Interviewer: The target is a bacterial ACT domain-containing protein: MVFVKWESLNIYNYNLIASLHNEKGALAEFLTYLVKLNIDINSIELGKESNTYIKYCEIGFESKESDIQMLKNKIDKKIKVIQLIRTDDAYKN

The starting design is an 86-residue minibinder: NLIKSLRVKVESKGIDKELLIVFAALVEDLMVDLDVEDIEDFEEFVEKIEKLGKIVGALSKNPLKVTIELNFDDKTYEEVFEFGAN

Co-folded model of the target and the binder:
């Protein structure tokens, strides 16, 4: 019973990988949008390869499972999503 | 003298969202402006991130962990900082 209560709260960890293209402030704008969606962000990773622009970001966040499809639909309109997965279920990570 | 990759990861639970956005935006600006010709350029970048993280950590009610990884000249350099943990 106690062990199951985390799943009955229906809150999981998710990892979002998104492509950032070519603009100063693109990350700040995207993060502001995510905050407006009331997403509980717990990690942000920025990466670039070579001496080029920032190419991608990885966002770790918590969300109710019941919200995630709506969130994905909204995020897809704002930015190119490479991957969105629930990380609590990863056995082979 | 080529960067293969540069990654900066910021982790925190419960940090003020506006503070997190400002920190991430400043890190993005530093990463965009970085042109590593030797390891001293990376060390200067790390010092800037550390100074910024100390300020953010002092304003935060929750711990902040920053990981910086550079792959340069076939070597990997890594720095890890924890702020606001006291």
């Amino acid at each position: 019973m106690v062990f199951v209560k985390w799943e009955s709260l229906n809150i999981y960890n998710y990892n979002l990988i998104a492509s950032l293209h070519n603009e100063k402030g693109a990350l700040a704008e995207f993060l502001t949008y995510l905050v407006k969606l009331n997403i509980d962000i717990n990690s942000i990773e920025l990466g670039k390869e070579s001496n080029t622009y920032i190419k991608y970001c990885e966002i770790g966040f918590e969300s109710k499972e019941s919200d995630i499809q709506m969130l994905k639909n909204k995020i897809d309109k704002k930015i190119k999503v490479i991957q969105l997965i629930r990380t609590d279920d990863a056995y082979k990570n | 003298n080529l960067i293969k990759s540069l990654r900066v990861k910021v982790e925190s639970k419960g940090i003020d969202k506006e503070l997190l956005i400002v920190f991430a935006a400043l890190v993005e600006d530093l990463m965009v402006d970085l042109d590593v010709e030797d390891i001293e350029d990376f060390e200067e970048f790390v010092e800037k991130i550390e100074k910024l993280g100390k300020i953010v950590g002092a304003l935060s009610k929750n711990p902040l962990k920053v990981t910086i990884e550079l792959n340069f000249d076939d070597k990997t350099y890594e720095e890890v900082f924890e702020f606001g943990a006291n």

How does it sit on the target?

Designer: Every structure and binding effect here is computed, not measured. The binder's first strand pairs with the target's Asn42 to Ser50 stretch through backbone hydrogen bonds. Its first helix covers a hydrophobic surface that includes target Leu27, Leu31, Val35, Ile41, Ile44 and Leu46.

Interviewer: Should I prioritize A24M/E43K when choosing which binders to make?

Designer: Ala24, on the binder's first helix, only grazes target Leu27, Leu31, Ile44 and Leu46, while Glu43, on the second, has no lasting contact. Yes, predicted binding rises, and this becomes the running best. Met24 settles against target Leu27, Leu31 and Ile44, probably filling space that alanine leaves empty. Lys43 stays uninvolved, though neither substitution is tested alone.

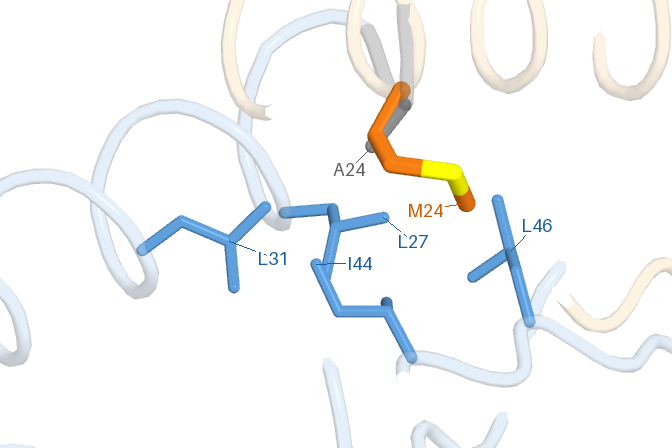
A24M, with the old side chain gray, the new one orange, and target Leu27, Leu31, Ile44 and Leu46 blue. The close-ups each come from a single predicted structure, whose polar contacts are dashed; the text goes by what most predictions agree on, which may be fewer bonds.

Interviewer: From there, which way does E28V/M31I move predicted binding?

Designer: On the first helix, Glu28 hydrogen-bonds to the backbone of target Gly25, Ala26 and Leu27, and Met31 lies against target Leu46, Gly47 and Ile54. The prediction moves downward. Val28 touches target Leu27, Leu46 and Ile54, and Ile31 meets Lys48 and Ile54. Valine's side chain cannot hydrogen-bond, a plausible cost, although either substitution could contribute.

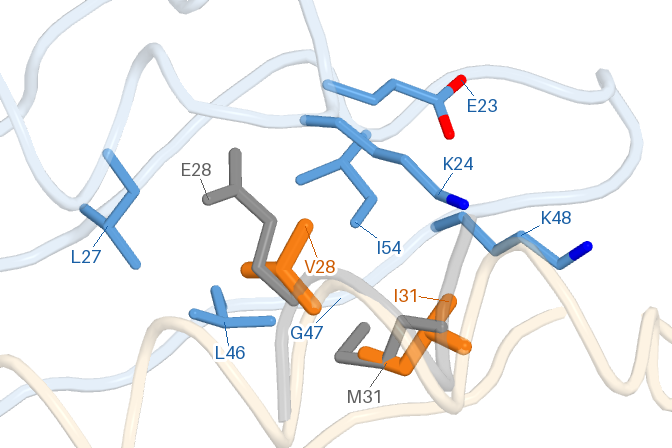
E28V/M31I beside target Leu27, Leu46, Gly47, Lys48 and Ile54.

Interviewer: How would R7N/E28I change the interaction?

Designer: Arg7, on the binder's strand, forms a salt bridge with target Glu45, and Glu28 holds those backbone bonds. The pair is expected to weaken the interaction. Asn7 hardly reaches the target, while Ile28 rests on its Leu27, Leu46 and Ile54. Hydrophobic contact seems a poor exchange for the lost polar interactions.

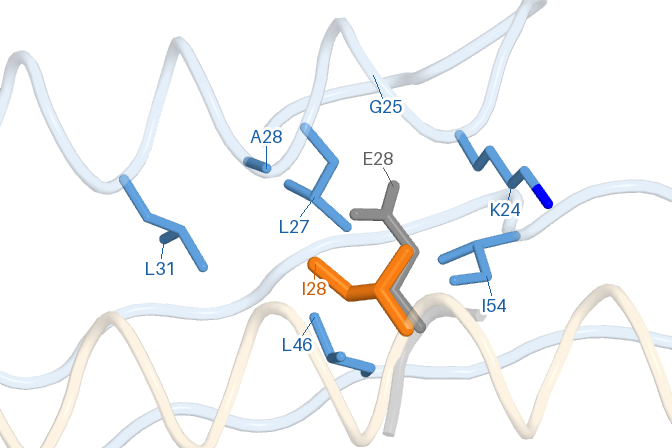
E28I among target Gly25, Leu27, Leu46 and Ile54.

Interviewer: Is S12E/L34T predicted to bind more tightly or more loosely than the running best?

Designer: Strand residue Ser12 bonds to target Asn42, and loop residue Leu34 to target Lys48, both using their backbones. Neither: it is predicted to bind about as well. Both bonds survive, presumably because they need no particular side chain. The substitutions are not kept.

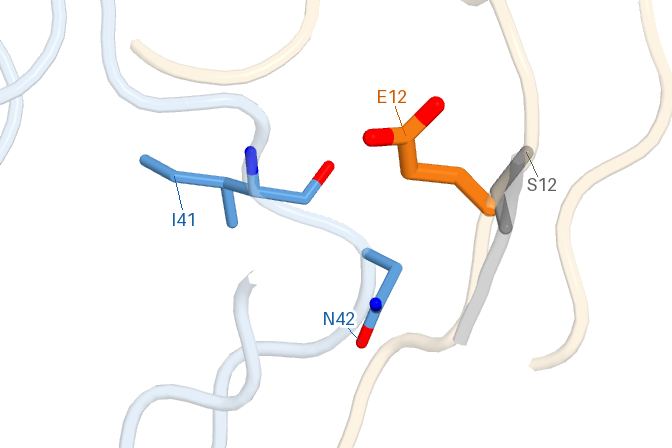
S12E next to target Ile41 and Asn42.

Interviewer: Does K4E/R7S deserve priority?

Designer: On the strand, Lys4 pairs backbones with target Ser50, and Arg7 has its salt bridge to target Glu45. Not particularly, as computed binding is about unchanged. Glu4 keeps the pairing and Ser7 hydrogen-bonds to Glu45, so that salt bridge looks replaceable.

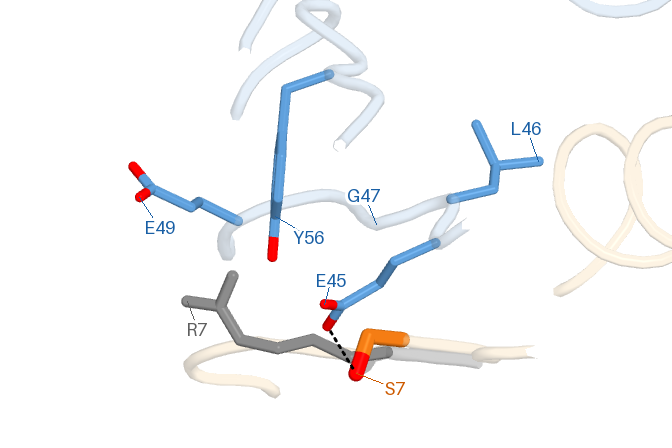
R7S with target Glu45, Leu46 and Gly47.

Interviewer: What direction does computed binding take with K4Y/K17Q?

Designer: Lys4 offers only that backbone pairing. Lys17, on the first helix, touches target Val35 and bonds to the backbone of target Ile39. Predicted binding goes upward, and this becomes the running best, retaining A24M/E43K. Tyr4 lies against target Lys48 and Ser50. Gln17 keeps the Val35 contact, adds target Ile41 and hydrogen-bonds to its backbone. The broad aromatic ring, the neutral amide or both may improve the fit.

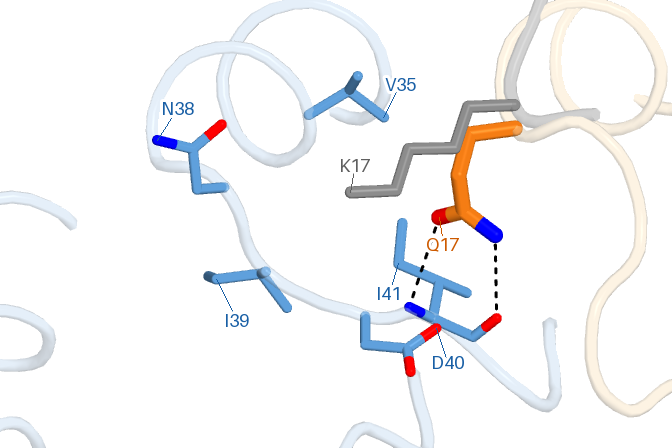
K17Q near target Val35, Ile39 and Ile41.

Interviewer: What would I21E/A25V do to that design's interaction?

Designer: On the first helix, Ile21 rests on target Leu31 and Val35, and Ala25 skims target Ala28. The predicted interaction is weaker. Val25 makes fuller contact with Ala28, but Glu21 retains only Leu31. Placing a charge on a hydrophobic patch is the likelier problem.

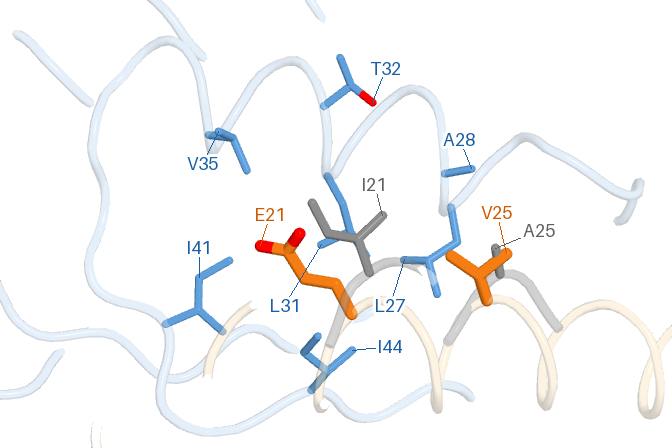
I21E/A25V facing target Ala28, Leu31, Thr32 and Val35.

Interviewer: Is M31L/D33V expected to be tighter or looser than the running best?

Designer: Near the helix's end, Met31 contacts target Leu46 and Gly47, and Asp33 forms a salt bridge with target Lys24. The design is modelled as looser. Binder Leu31 touches target Leu46 and Lys48, while Val33 finds no stable partner. Losing the charge pair may matter, but I cannot separate that from the altered packing.

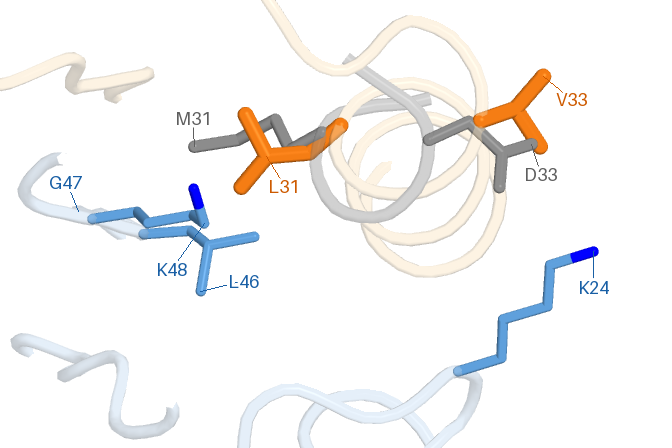
M31L/D33V with target Lys24, Leu46, Gly47 and Lys48.

Interviewer: Should L6F/M31Q move up my list?

Designer: Strand residue Leu6 pairs backbones with target Lys48, and Met31 sits over target Leu46 and Gly47. There is no particular reason, since predicted binding stays level. Phe6 adds packing against Lys48, and Gln31 hydrogen-bonds to target Asn22 and Lys55. Binder Tyr4 and Leu34 lose their Lys48 contacts, perhaps cancelling those gains.

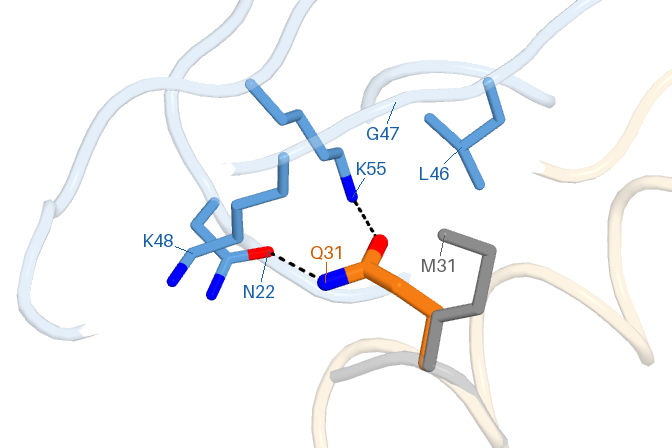
M31Q amid target Asn22, Leu46 and Lys55.

Interviewer: Which way does modelled binding go with V10S/M31D?

Designer: Val10, in the strand, pairs backbones with target Ile44, and Met31 again starts on target Leu46 and Gly47. Computed binding goes down. Ser10 keeps the pairing, while Asp31 gives up those contacts and forms a salt bridge with target Lys48. That may not repay the lost packing, and serine also favors strands less than valine does.

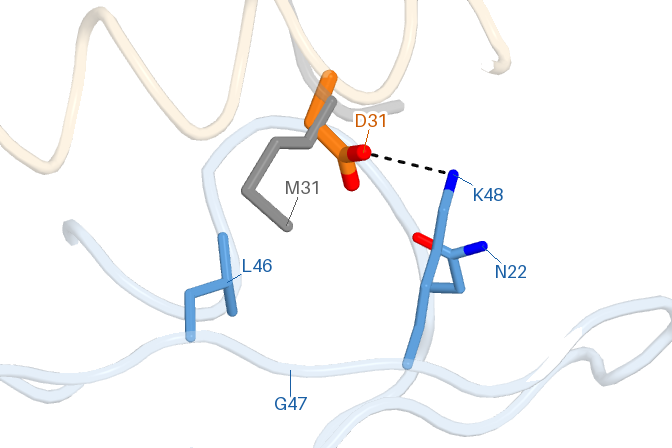
M31D beside target Asn22, Leu46, Gly47 and Lys48.

Interviewer: How would S5A/D35Q affect the interaction?

Designer: Strand residue Ser5 leans on target Glu49, and loop residue Asp35 has no consistent partner. The prediction suggests it would hardly change. Ala5 just brushes target Lys48 and Glu49, as Gln35 does Lys48 and Asn51. Both positions appear peripheral.

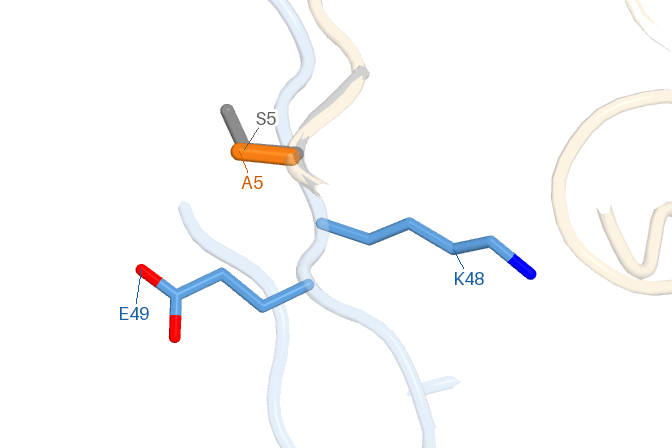
S5A alongside target Lys48 and Glu49.

Interviewer: Is K9V/I21L predicted to hold the target more tightly or more loosely?

Designer: Lys9, on the strand, touches target Glu45, and Ile21 covers target Leu31 and Val35. It is expected to hold about equally well. Val9 and Leu21 preserve those contacts, and leucine also reaches target Thr32. A similarly sized hydrophobic side chain apparently serves at position 21.

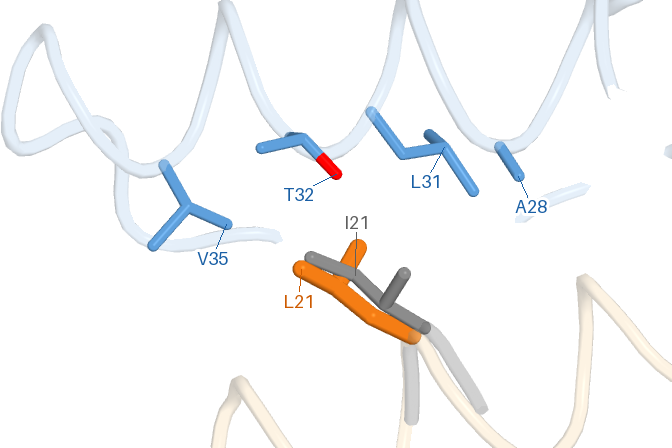
I21L against target Leu31, Thr32 and Val35.

Interviewer: Is Y4V/S12A one to prioritize?

Designer: Tyr4 lies on target Lys48 and Ser50, and Ser12 pairs backbones with target Asn42. Not especially: predicted binding is much the same, so the running best stands. Val4 and Ala12 maintain the strand's backbone bonds. The ring's packing disappears, which suggests tyrosine is not essential there.

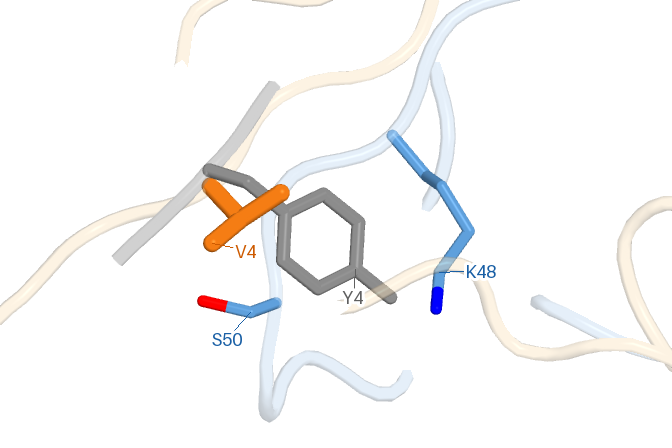
Y4V by target Lys48 and Ser50.

Interviewer: In which direction does E11R/I21M shift predicted binding, if any?

Designer: Strand residue Glu11 scarcely meets target Asn42 and Ser43, while Ile21 sits on target Leu31 and Val35. The computed shift is downward. Arg11 contacts Ser43 and Met21 keeps both partners, so their own contacts don't explain it. Binder Leu20 does leave target Ile41 and Ile44, which may indicate disturbed helix packing.

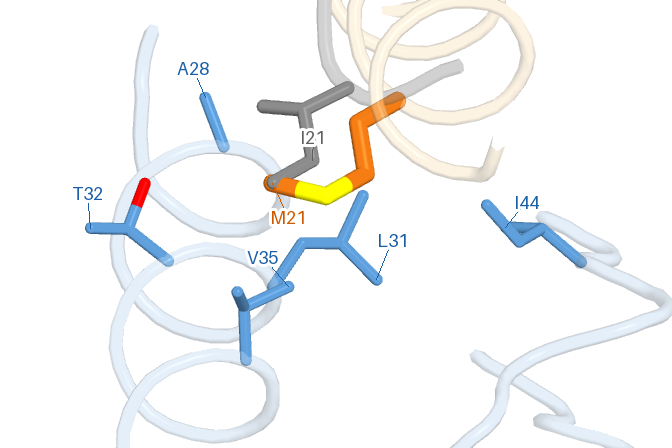
I21M near target Leu31, Val35 and Ile44.

Interviewer: How would I21L/E28Q alter the interaction?

Designer: Ile21 has those same two partners. In the running best, Glu28 hydrogen-bonds to the target backbone from Gly25 through Ala28 and forms a salt bridge with target Lys55. The interaction is predicted to weaken. Leu21 retains only target Leu31, and Gln28 bonds to the backbone of target Glu23 and Leu27, without the salt bridge. Since I21L is tolerated alongside K9V, suspicion falls on E28Q. A carboxylate probably suits the exposed backbone NH groups at the start of the target's helix better than an amide does.

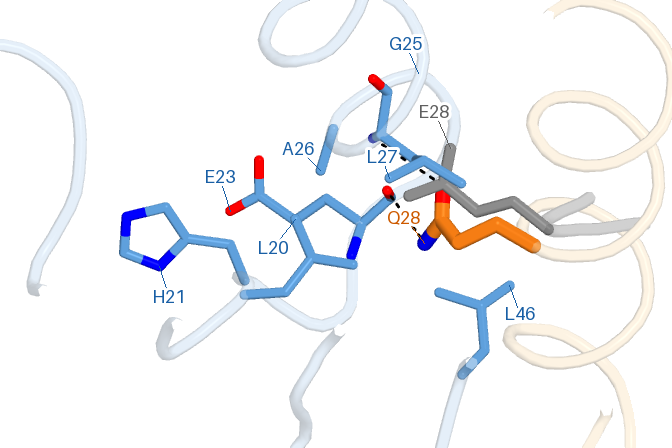
E28Q among target Glu23, Gly25, Ala26 and Leu27.

Interviewer: Is L2G/M24K expected to bind more tightly or more loosely than the running best?

Designer: Leu2, in the binder's opening loop, lightly touches target Ser50 and Asn51, and Met24 nestles against target Leu27 and Ile44. Predicted binding is far looser. Gly2 remains marginal, while binder Lys24 lies among target Leu27, Leu31, Ile44 and Leu46, where burying a charge is probably costly. Binder Glu28 also loses its bonds to target Gly25 and Ala26.

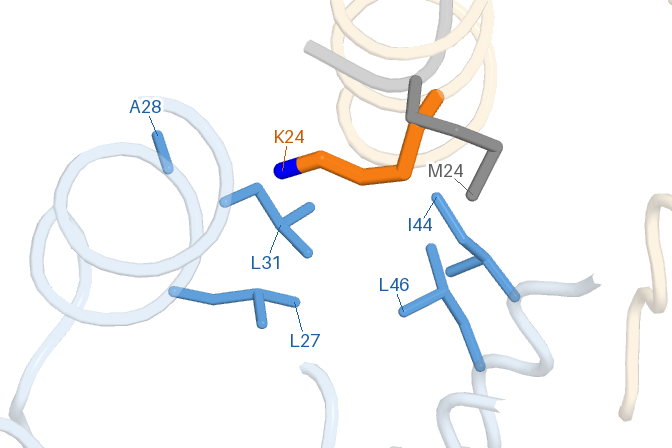
M24K with target Leu27, Leu31, Ile44 and Leu46.

Interviewer: Which design is best overall?

Designer: The one carrying K4Y/K17Q/A24M/E43K. It is predicted to bind better than the start, with a confidently modelled interface. Its sequence is: NLIYSLRVKVESKGIDQELLIVFMALVEDLMVDLDVEDIEDFKEFVEKIEKLGKIVGALSKNPLKVTIELNFDDKTYEEVFEFGAN

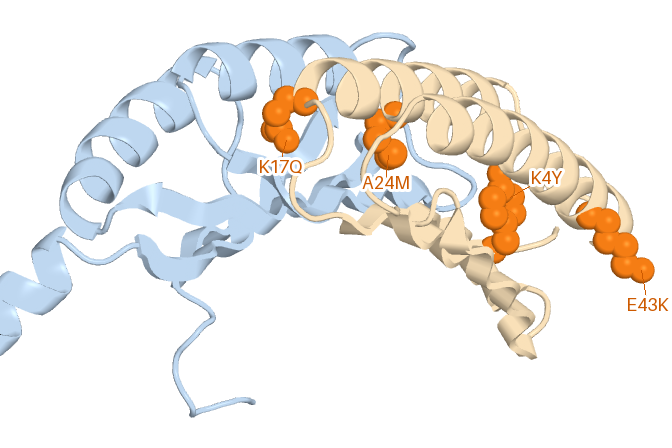
The whole final complex, with the target pale blue, the binder pale orange and the side chains of K4Y/K17Q/A24M/E43K as orange spheres.

Interviewer: What does this target want from a binder?

Designer: The predictions favor a strand paired with the target's through the backbones of binder positions 4, 6, 8, 10 and 12, where several side chains can vary. The neighboring helix is more selective, although the paired substitutions make each preference an inference. It does best with hydrophobic residues over the target's nonpolar surface: Leu20, isoleucine or leucine at 21, and Met24. Around them, the favored design has Gln17 bonding to target Ile41, Glu28 capping the target's helix, and Asp33 pairing with target Lys24. Position 31 accepts methionine, or glutamine when accompanied by L6F.

The predictions argue against charges on the hydrophobic surface, at binder position 21 and especially 24, and against replacing Glu28 with valine, isoleucine or even glutamine. Designs with methionine at 21, or with isoleucine, leucine or aspartate at 31, are also predicted to bind less well, though their accompanying substitutions may share the blame.